Side-chain swaps in a minibinder for MraZ

The target is the transcriptional regulator MraZ: MGKNGRKWRKNKNMSEISTEPNFYAGEFSKQLDEKRRVTIPAKWRFKGDEAENSYLAIPTTYGSISVMPPQMIADLHSKISKISMANPAKRKALSKFLSKSCTFGCDKQGRIMLGETILSHVGIAKDVCLVGMGATFEIWNPETRAKWLGESSEQDEVALLEELGL

The starting minibinder is: SLTEEQVREIERLWRRFERRGGTPDLFADLKIDVLAVAADSEEMGDIMIALMQAYFRYQLEKAQ

Predicted complex (target, then binder):
Amino acid sequence: MGKNGRKWRKNKNMSEISTEPNFYAGEFSKQLDEKRRVTIPAKWRFKGDEAENSYLAIPTTYGSISVMPPQMIADLHSKISKISMANPAKRKALSKFLSKSCTFGCDKQGRIMLGETILSHVGIAKDVCLVGMGATFEIWNPETRAKWLGESSEQDEVALLEELGL
Amino acid sequence: SLTEEQVREIERLWRRFERRGGTPDLFADLKIDVLAVAADSEEMGDIMIALMQAYFRYQLEKAQ
Repeated sequence: MGKNGRKWRKNKNMSEISTEPNFYAGEFSKQLDEKRRVTIPAKWRFKGDEAENSYLAIPTTYGSISVMPPQMIADLHSKISKISMANPAKRKALSKFLSKSCTFGCDKQGRIMLGETILSHVGIAKDVCLVGMGATFEIWNPETRAKWLGESSEQDEVALLEELGL
Repeated sequence: SLTEEQVREIERLWRRFERRGGTPDLFADLKIDVLAVAADSEEMGDIMIALMQAYFRYQLEKAQ
């Protein structure tokens, strides 16, 4: 169906995408398909999220994959091109951060594809839990998350924010 | 884990960002500055997540 087929679309997720800033809430149990894809909730979709660099993901020290909204990626790409050669420490730091990350977009059916390396790092084989965190969302092995919630709490996250004075 | 000096530097950077008006362009610069402070830390990813959450909260408070 080319552009002449135009308004004929089967994807309801596009009509539900908000124009408001991204806000990720809720908890959803899902499974990866055979190509390591998972459908993200319709409420988390936005116009333009099919671009390859719509999301940036990095593993956390506590066992999840944190997924950052597209402003993070576009912002960083812009700053790379403008960082002075006289500031090699900043260029090196950005490079190290990006080397630990991956980027992706949604496909037409609202699925994101996760790399085998990052999934293996956090122990995800098939079952996943998607968790909204306000500005970001997280992807978890459900068993790892259950243990994390039982031993630690949102107090660790609060403790880090307080430690940093944020 | 971060050293006390790194913690103080990140807090100082955040306060400067606030004093200068806390704009999105300034936050983009802050992210790079914080990455530089935390470049060798195993917690670099966690720190960036915390910074994003702090900025999100800041924007909600400022919008009121």

All complexes here are modeled, and all binding outcomes are predicted rather than measured.

What do the binder swaps Ala50Ser and Phe56His do? The variant ranks far lower than the parent sequence, the best design so far, and has no reliable bound position. On helix 3, Ala50 originally rests against target Leu160 and Leu161, and Phe56 against target Phe23, Gly134 and Ala135. Both swaps bring polarity to nonpolar patches, so either could be responsible.

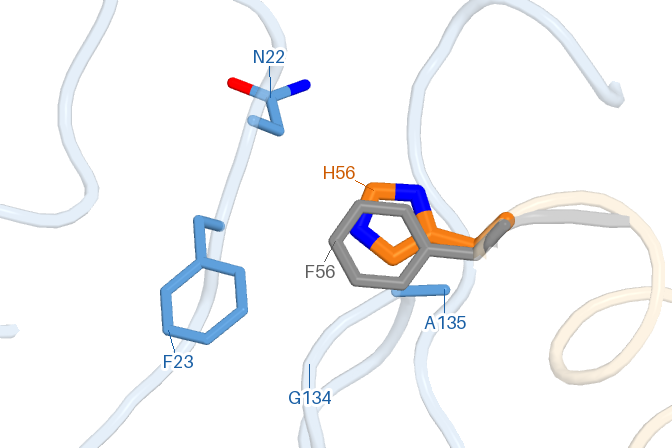
Phe56His overlaid on the parent pose, with the old side chain gray, the new one orange, and target Asn22, Phe23, Gly134 and Ala135 blue. Throughout, dashed lines are the polar contacts of just the one model drawn; the discussion ignores those that don't recur across predictions.

How does Arg15Leu fare with Leu35Met? The predicted effect is strongly negative, leaving the binder's placement uncertain. Leucine cannot make the side-chain hydrogen bond from Arg15, on helix 1, to the backbone of target Gly165. On helix 2, flexible methionine may fit target Ala93, Leu94 and Phe97 less neatly than Leu35 does.

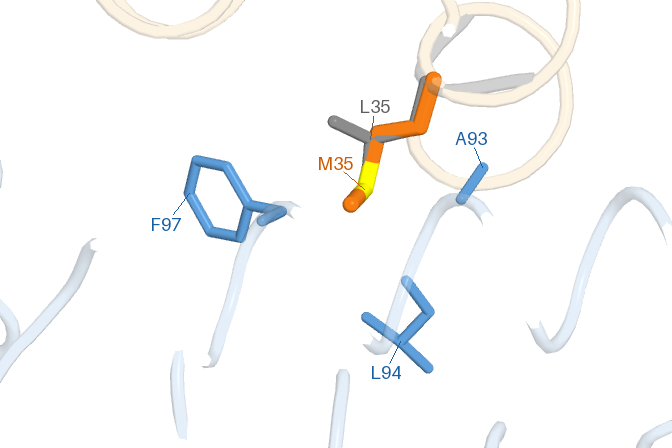
Leu35Met overlaid on the parent pose beside target Ala93, Leu94 and Phe97.

What follows from Asp25Ser and Phe56Asp? The variant is much less likely to bind, by the model, and finds no convincing fit. The swaps remove both the helix 2 charge that pairs with target Lys79 and the ring against target Phe23. Burying aspartate there is probably costly, but this trial cannot separate the two effects.

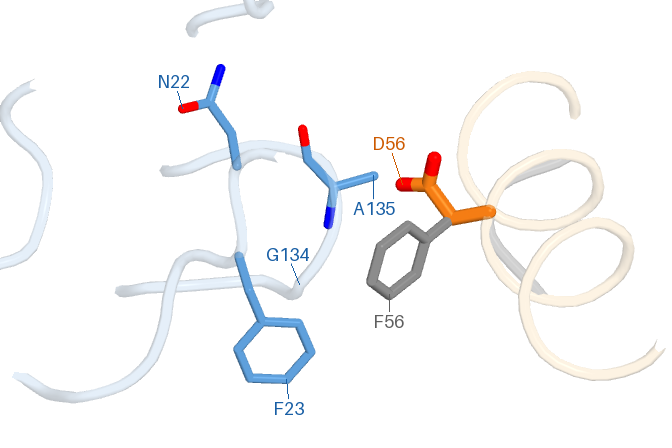
Phe56Asp overlaid on the parent pose near target Asn22, Phe23, Gly134 and Ala135.

Where does Val7Lys with Gly45Ala rank? It ranks far lower, without a dependable complex. Val7 on helix 1 lies against target Glu163 and Leu164, while Gly45 on helix 3 grazes target Ile58. Lysine may cover the leucine poorly, or alanine may crowd a close approach between the chains.

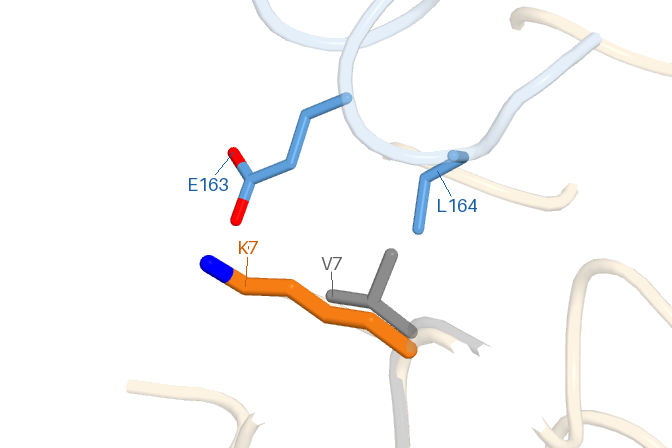
Val7Lys overlaid on the parent pose beside target Glu163 and Leu164.

What happens with Ile10Leu and Leu35Ala? The pair is predicted to diminish binding sharply, and no clear docking emerges. Ile10 on helix 1 meets target Leu164, a fit that different branching could disturb. Alanine at binder position 35 probably leaves a gap over target Ala93, Leu94 and Phe97.

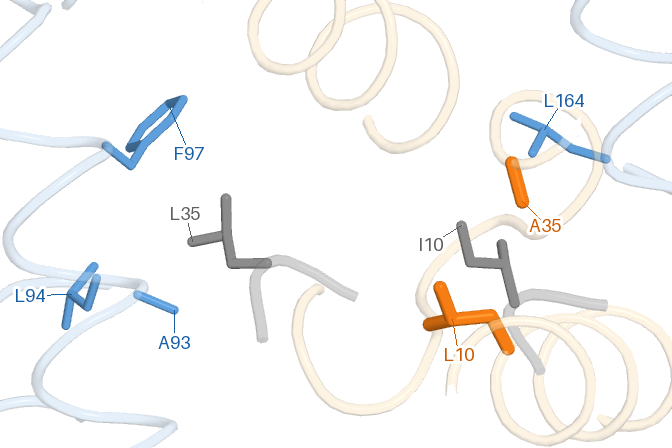
Leu35Ala and Ile10Leu overlaid on the parent pose with target Ala93, Leu94, Phe97 and Leu164.

How do Trp14Met and Ala50Met affect the design? Their predicted effect is strongly negative, with the bound arrangement unresolved. Helix 1 gives up the broad ring that covers target Leu166, while helix 3 must fit a longer side chain against target Leu160 and Leu161. Lost coverage and crowding are both plausible causes.

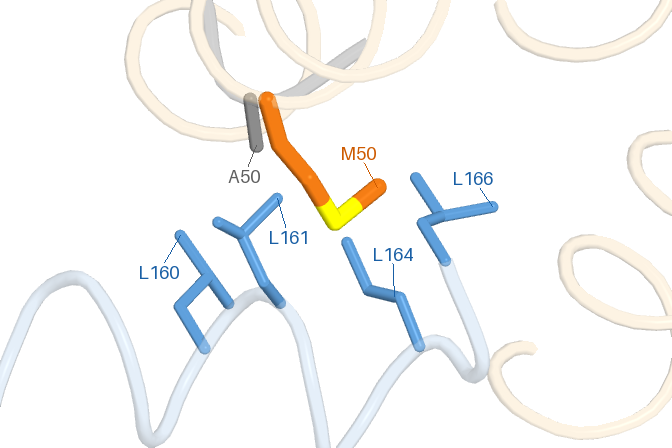
Ala50Met overlaid on the parent pose among target Leu160, Leu161, Leu164 and Leu166.

What does Met52Val do alone? The variant ranks far lower and cannot be placed reliably. Met52 on helix 3 leans on target Met72, and the shorter, branched valine may not maintain that packing in this sequence.

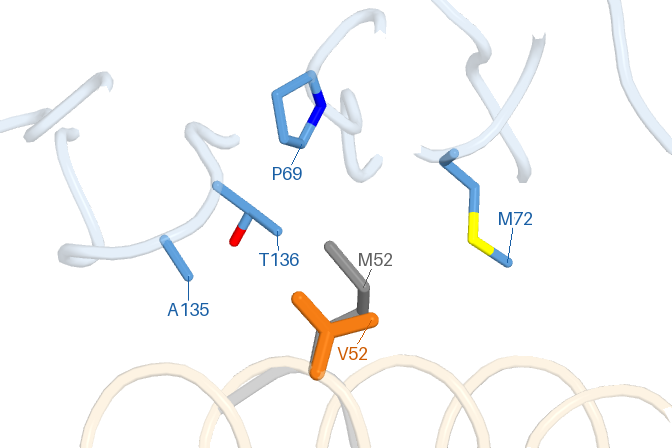
Met52Val overlaid on the parent pose near target Pro69, Met72, Ala135 and Thr136.

What does Ile47Val do alone? It is predicted to boost binding and joins the parent sequence. Ile47 on helix 3 only brushes target Leu164, and valine brushes both that residue and target Leu160. Elsewhere, binder Ile32, Ile49 and Gln53 gain contacts with target Ile83, Ile58 and Glu157, respectively. The smaller side chain may help by letting the helices settle against the target.

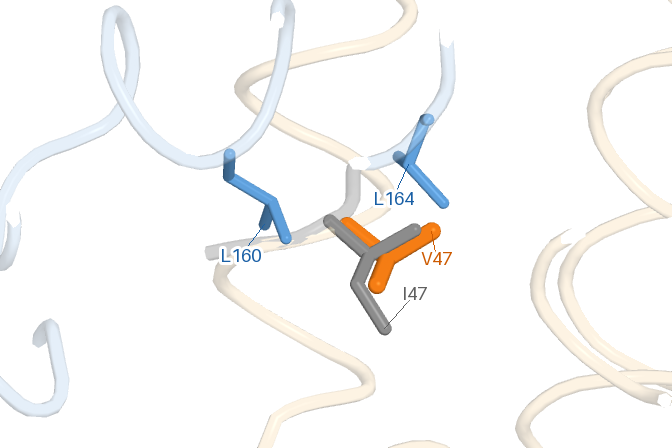
Ile47Val beside target Leu160 and Leu164.

How does Met52Val fare with Val47 in place? It ranks far lower than the new parent sequence, with no trustworthy placement. Met52 in this parent reaches both target Met68 and Met72, and valine plausibly leaves that nonpolar patch underfilled.

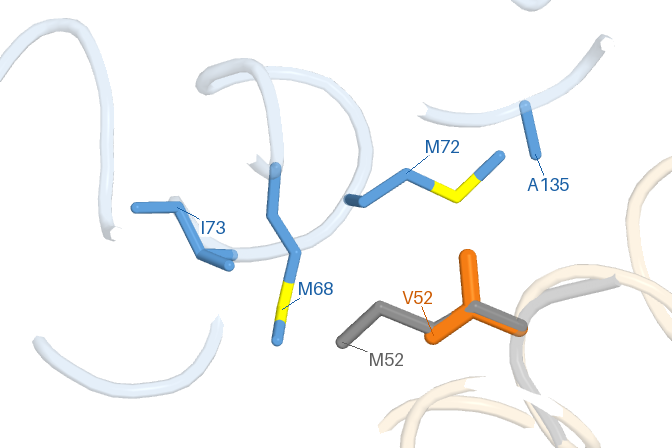
Met52Val overlaid on the parent pose near target Met68, Met72, Ile73 and Ala135.

What if Ile49Val accompanies Met52Val? By the model, the variant is much less likely to bind, and its docking is uncertain. Ile49 on helix 3 contacts target Ile58, Ser66 and Glu157 in the parent sequence. Shortening it does not offset Met52Val, which already causes a large drop alone.

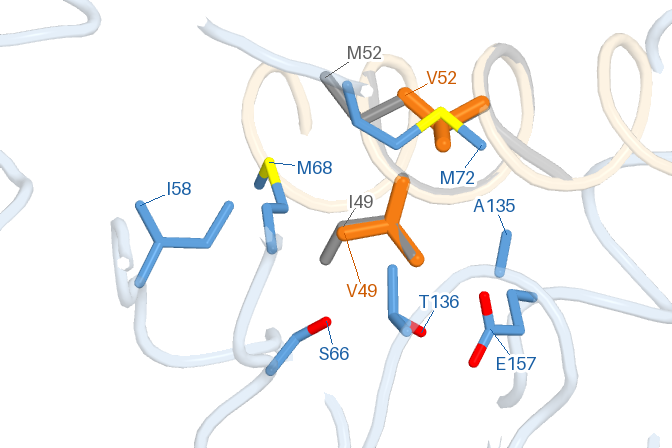
Ile49Val and Met52Val overlaid on the parent pose with target Ile58, Ser66, Met68, Met72 and Glu157.

What is the effect of Gly45Met? The predicted effect is strongly negative, and no credible complex results. Gly45 makes only glancing contact with target Ile58 and Phe97. Because glycine has no side chain, even that contact suggests a close approach with little room for methionine.

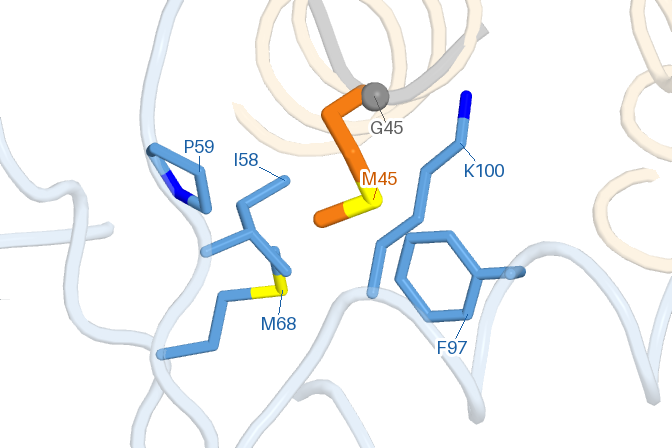
Gly45Met overlaid on the parent pose among target Ile58, Pro59, Met68, Phe97 and Lys100.

Where does Ala36Val rank? It ranks about level and is not carried forward. Ala36 on helix 2 sits against target Lys90, and valine keeps that contact while adding target Ala89. The site appears to accept extra bulk without rewarding it.

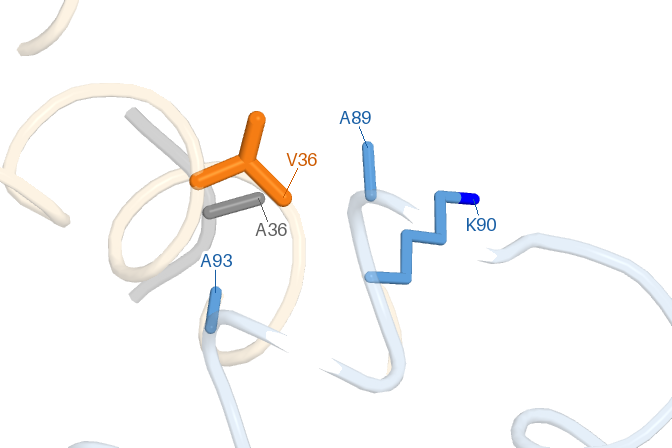
Ala36Val beside target Ala89, Lys90 and Ala93.

What comes of Leu2Ala? The swap is predicted to diminish binding greatly, leaving no well-defined pose. Leu2, in the binder's N-terminal loop, only skims target Leu160 and Leu164. Such light contacts do not explain so large a drop.

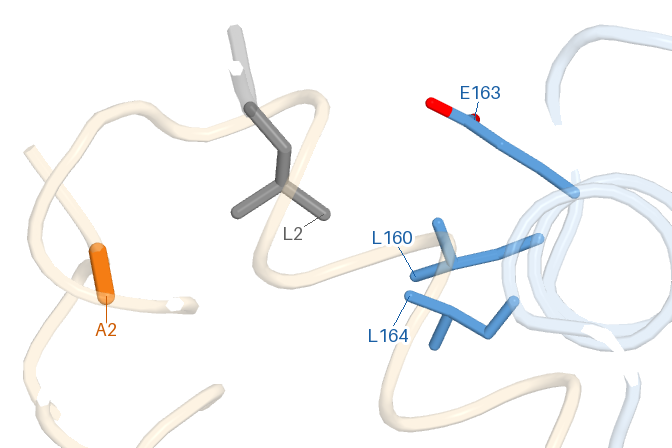
Leu2Ala overlaid on the parent pose near target Leu160, Glu163 and Leu164.

How do Lys31Gln and Ile49Val fare together? The predicted effect is roughly neutral, so the parent sequence stays. On helix 2, Lys31 forms a salt bridge with target Asp75 and a hydrogen bond to the backbone of target Met72, whereas glutamine rests against target Leu76. Val49 trades isoleucine's packing for light contact with target Ile58, Thr60, Ser66 and Met68. Binder Asp25, Ile32 and Asp46 gain contacts with target Lys79, Leu76 and Thr60, respectively, while Leu35 loses target Leu94. The gains and losses may cancel.

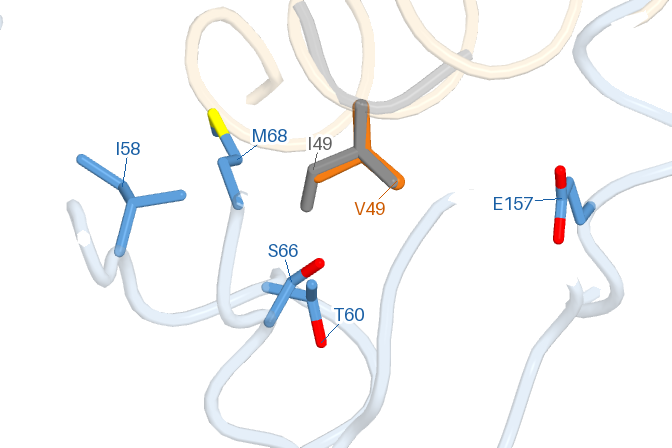
Ile49Val among target Ile58, Thr60, Ser66, Met68 and Glu157.

What do Asp29Ala and Ile49Lys do? The variant ranks far lower, its position on the target in doubt. Alanine cannot keep the salt bridge from Asp29, on helix 2, to target Lys79. Lysine puts a charge where Ile49 meets target Ile58, which may be costly even with target Glu157 nearby. Either swap could account for the result.

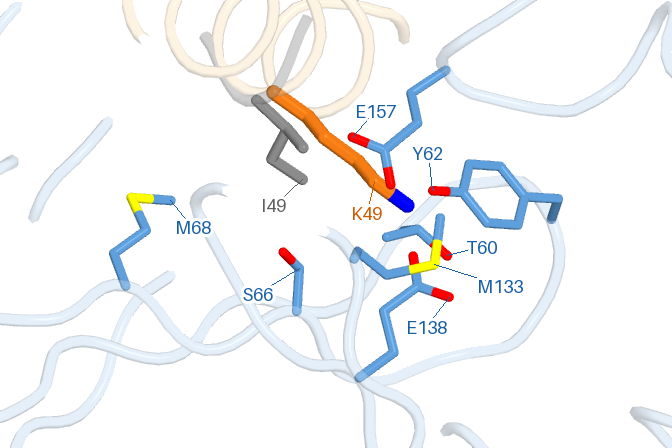
Ile49Lys overlaid on the parent pose near target Thr60, Tyr62, Ser66, Met68, Met133, Glu138 and Glu157.

What happens when Lys31Gln is paired with Met52Val? The variant ranks higher, and both swaps enter the parent sequence. Gln31 gives up the salt bridge to target Asp75 but keeps the hydrogen bond to the backbone of target Met72, adds another to that of Ala74, and lies against target Ile73. Val52 retains target Met72 but loses Met68, and binder Ala28 loses target Asp75. Since Met52Val alone ranks far lower on the same parent, Gln31 is what makes valine acceptable here, perhaps by seating the target loop so that a shorter side chain suffices. Yet Lys31Gln brings no gain alongside Ile49Val, so the benefit appears to depend on the pairing.

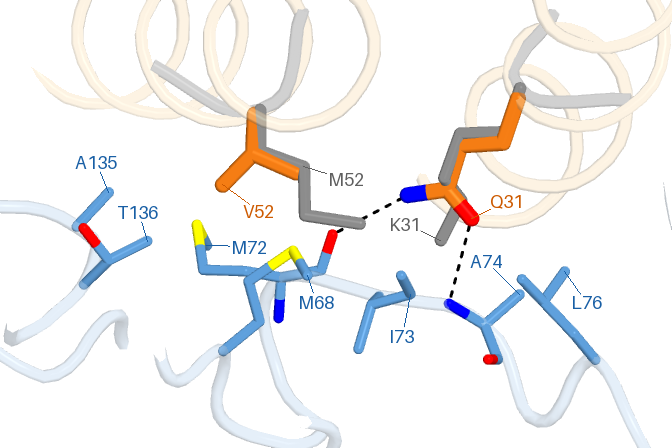
Lys31Gln and Met52Val with target Met68, Met72, Ile73, Ala74 and Leu76.

The best design overall carries Lys31Gln, Ile47Val and Met52Val and ranks far higher than the start: SLTEEQVREIERLWRRFERRGGTPDLFADLQIDVLAVAADSEEMGDVMIALVQAYFRYQLEKAQ

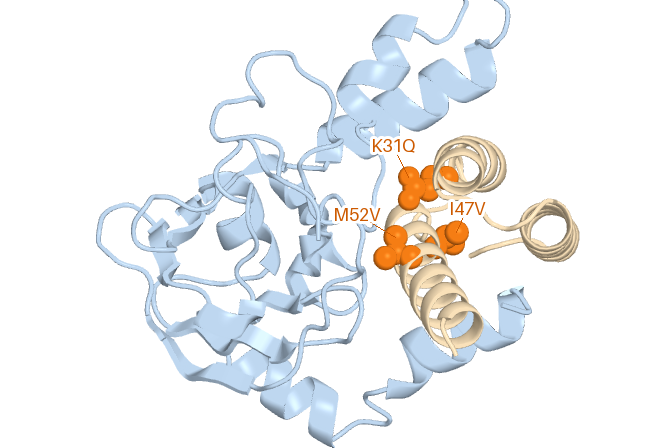
The whole final complex, with the target pale blue, the binder pale orange, and the side chains changed by Lys31Gln, Ile47Val and Met52Val as orange spheres.

The predictions favor a binder that covers MraZ's nonpolar patches with closely fitted side chains. In the best design, binder Val7, Ile10, Trp14, Ala50 and Ala54 cover the target's C-terminal leucines, binder Leu35, Met44 and Met48 gather around target Phe97, and the ring of binder Phe56 meets target Phe23, Gly134 and Ala135. Polar links complete the interface, including binder Arg15 to the backbone of target Gly165, Asp33 to target Lys90, and Asp46 to target Thr61. None of these binder positions is tested alone, so their individual weight is uncertain.

The clearest predicted preferences in the binder are for leucine at position 2, glycine at 45, valine at 47, and a hydrogen-bonding glutamine at 31 paired with valine at 52. The predictions argue against trimming Leu2, adding bulk at 45, or shortening Met52 while Lys31 remains. Less directly, the paired swaps caution against polar or charged side chains at binder positions 7, 49, 50 and 56, and against reshaping Leu35.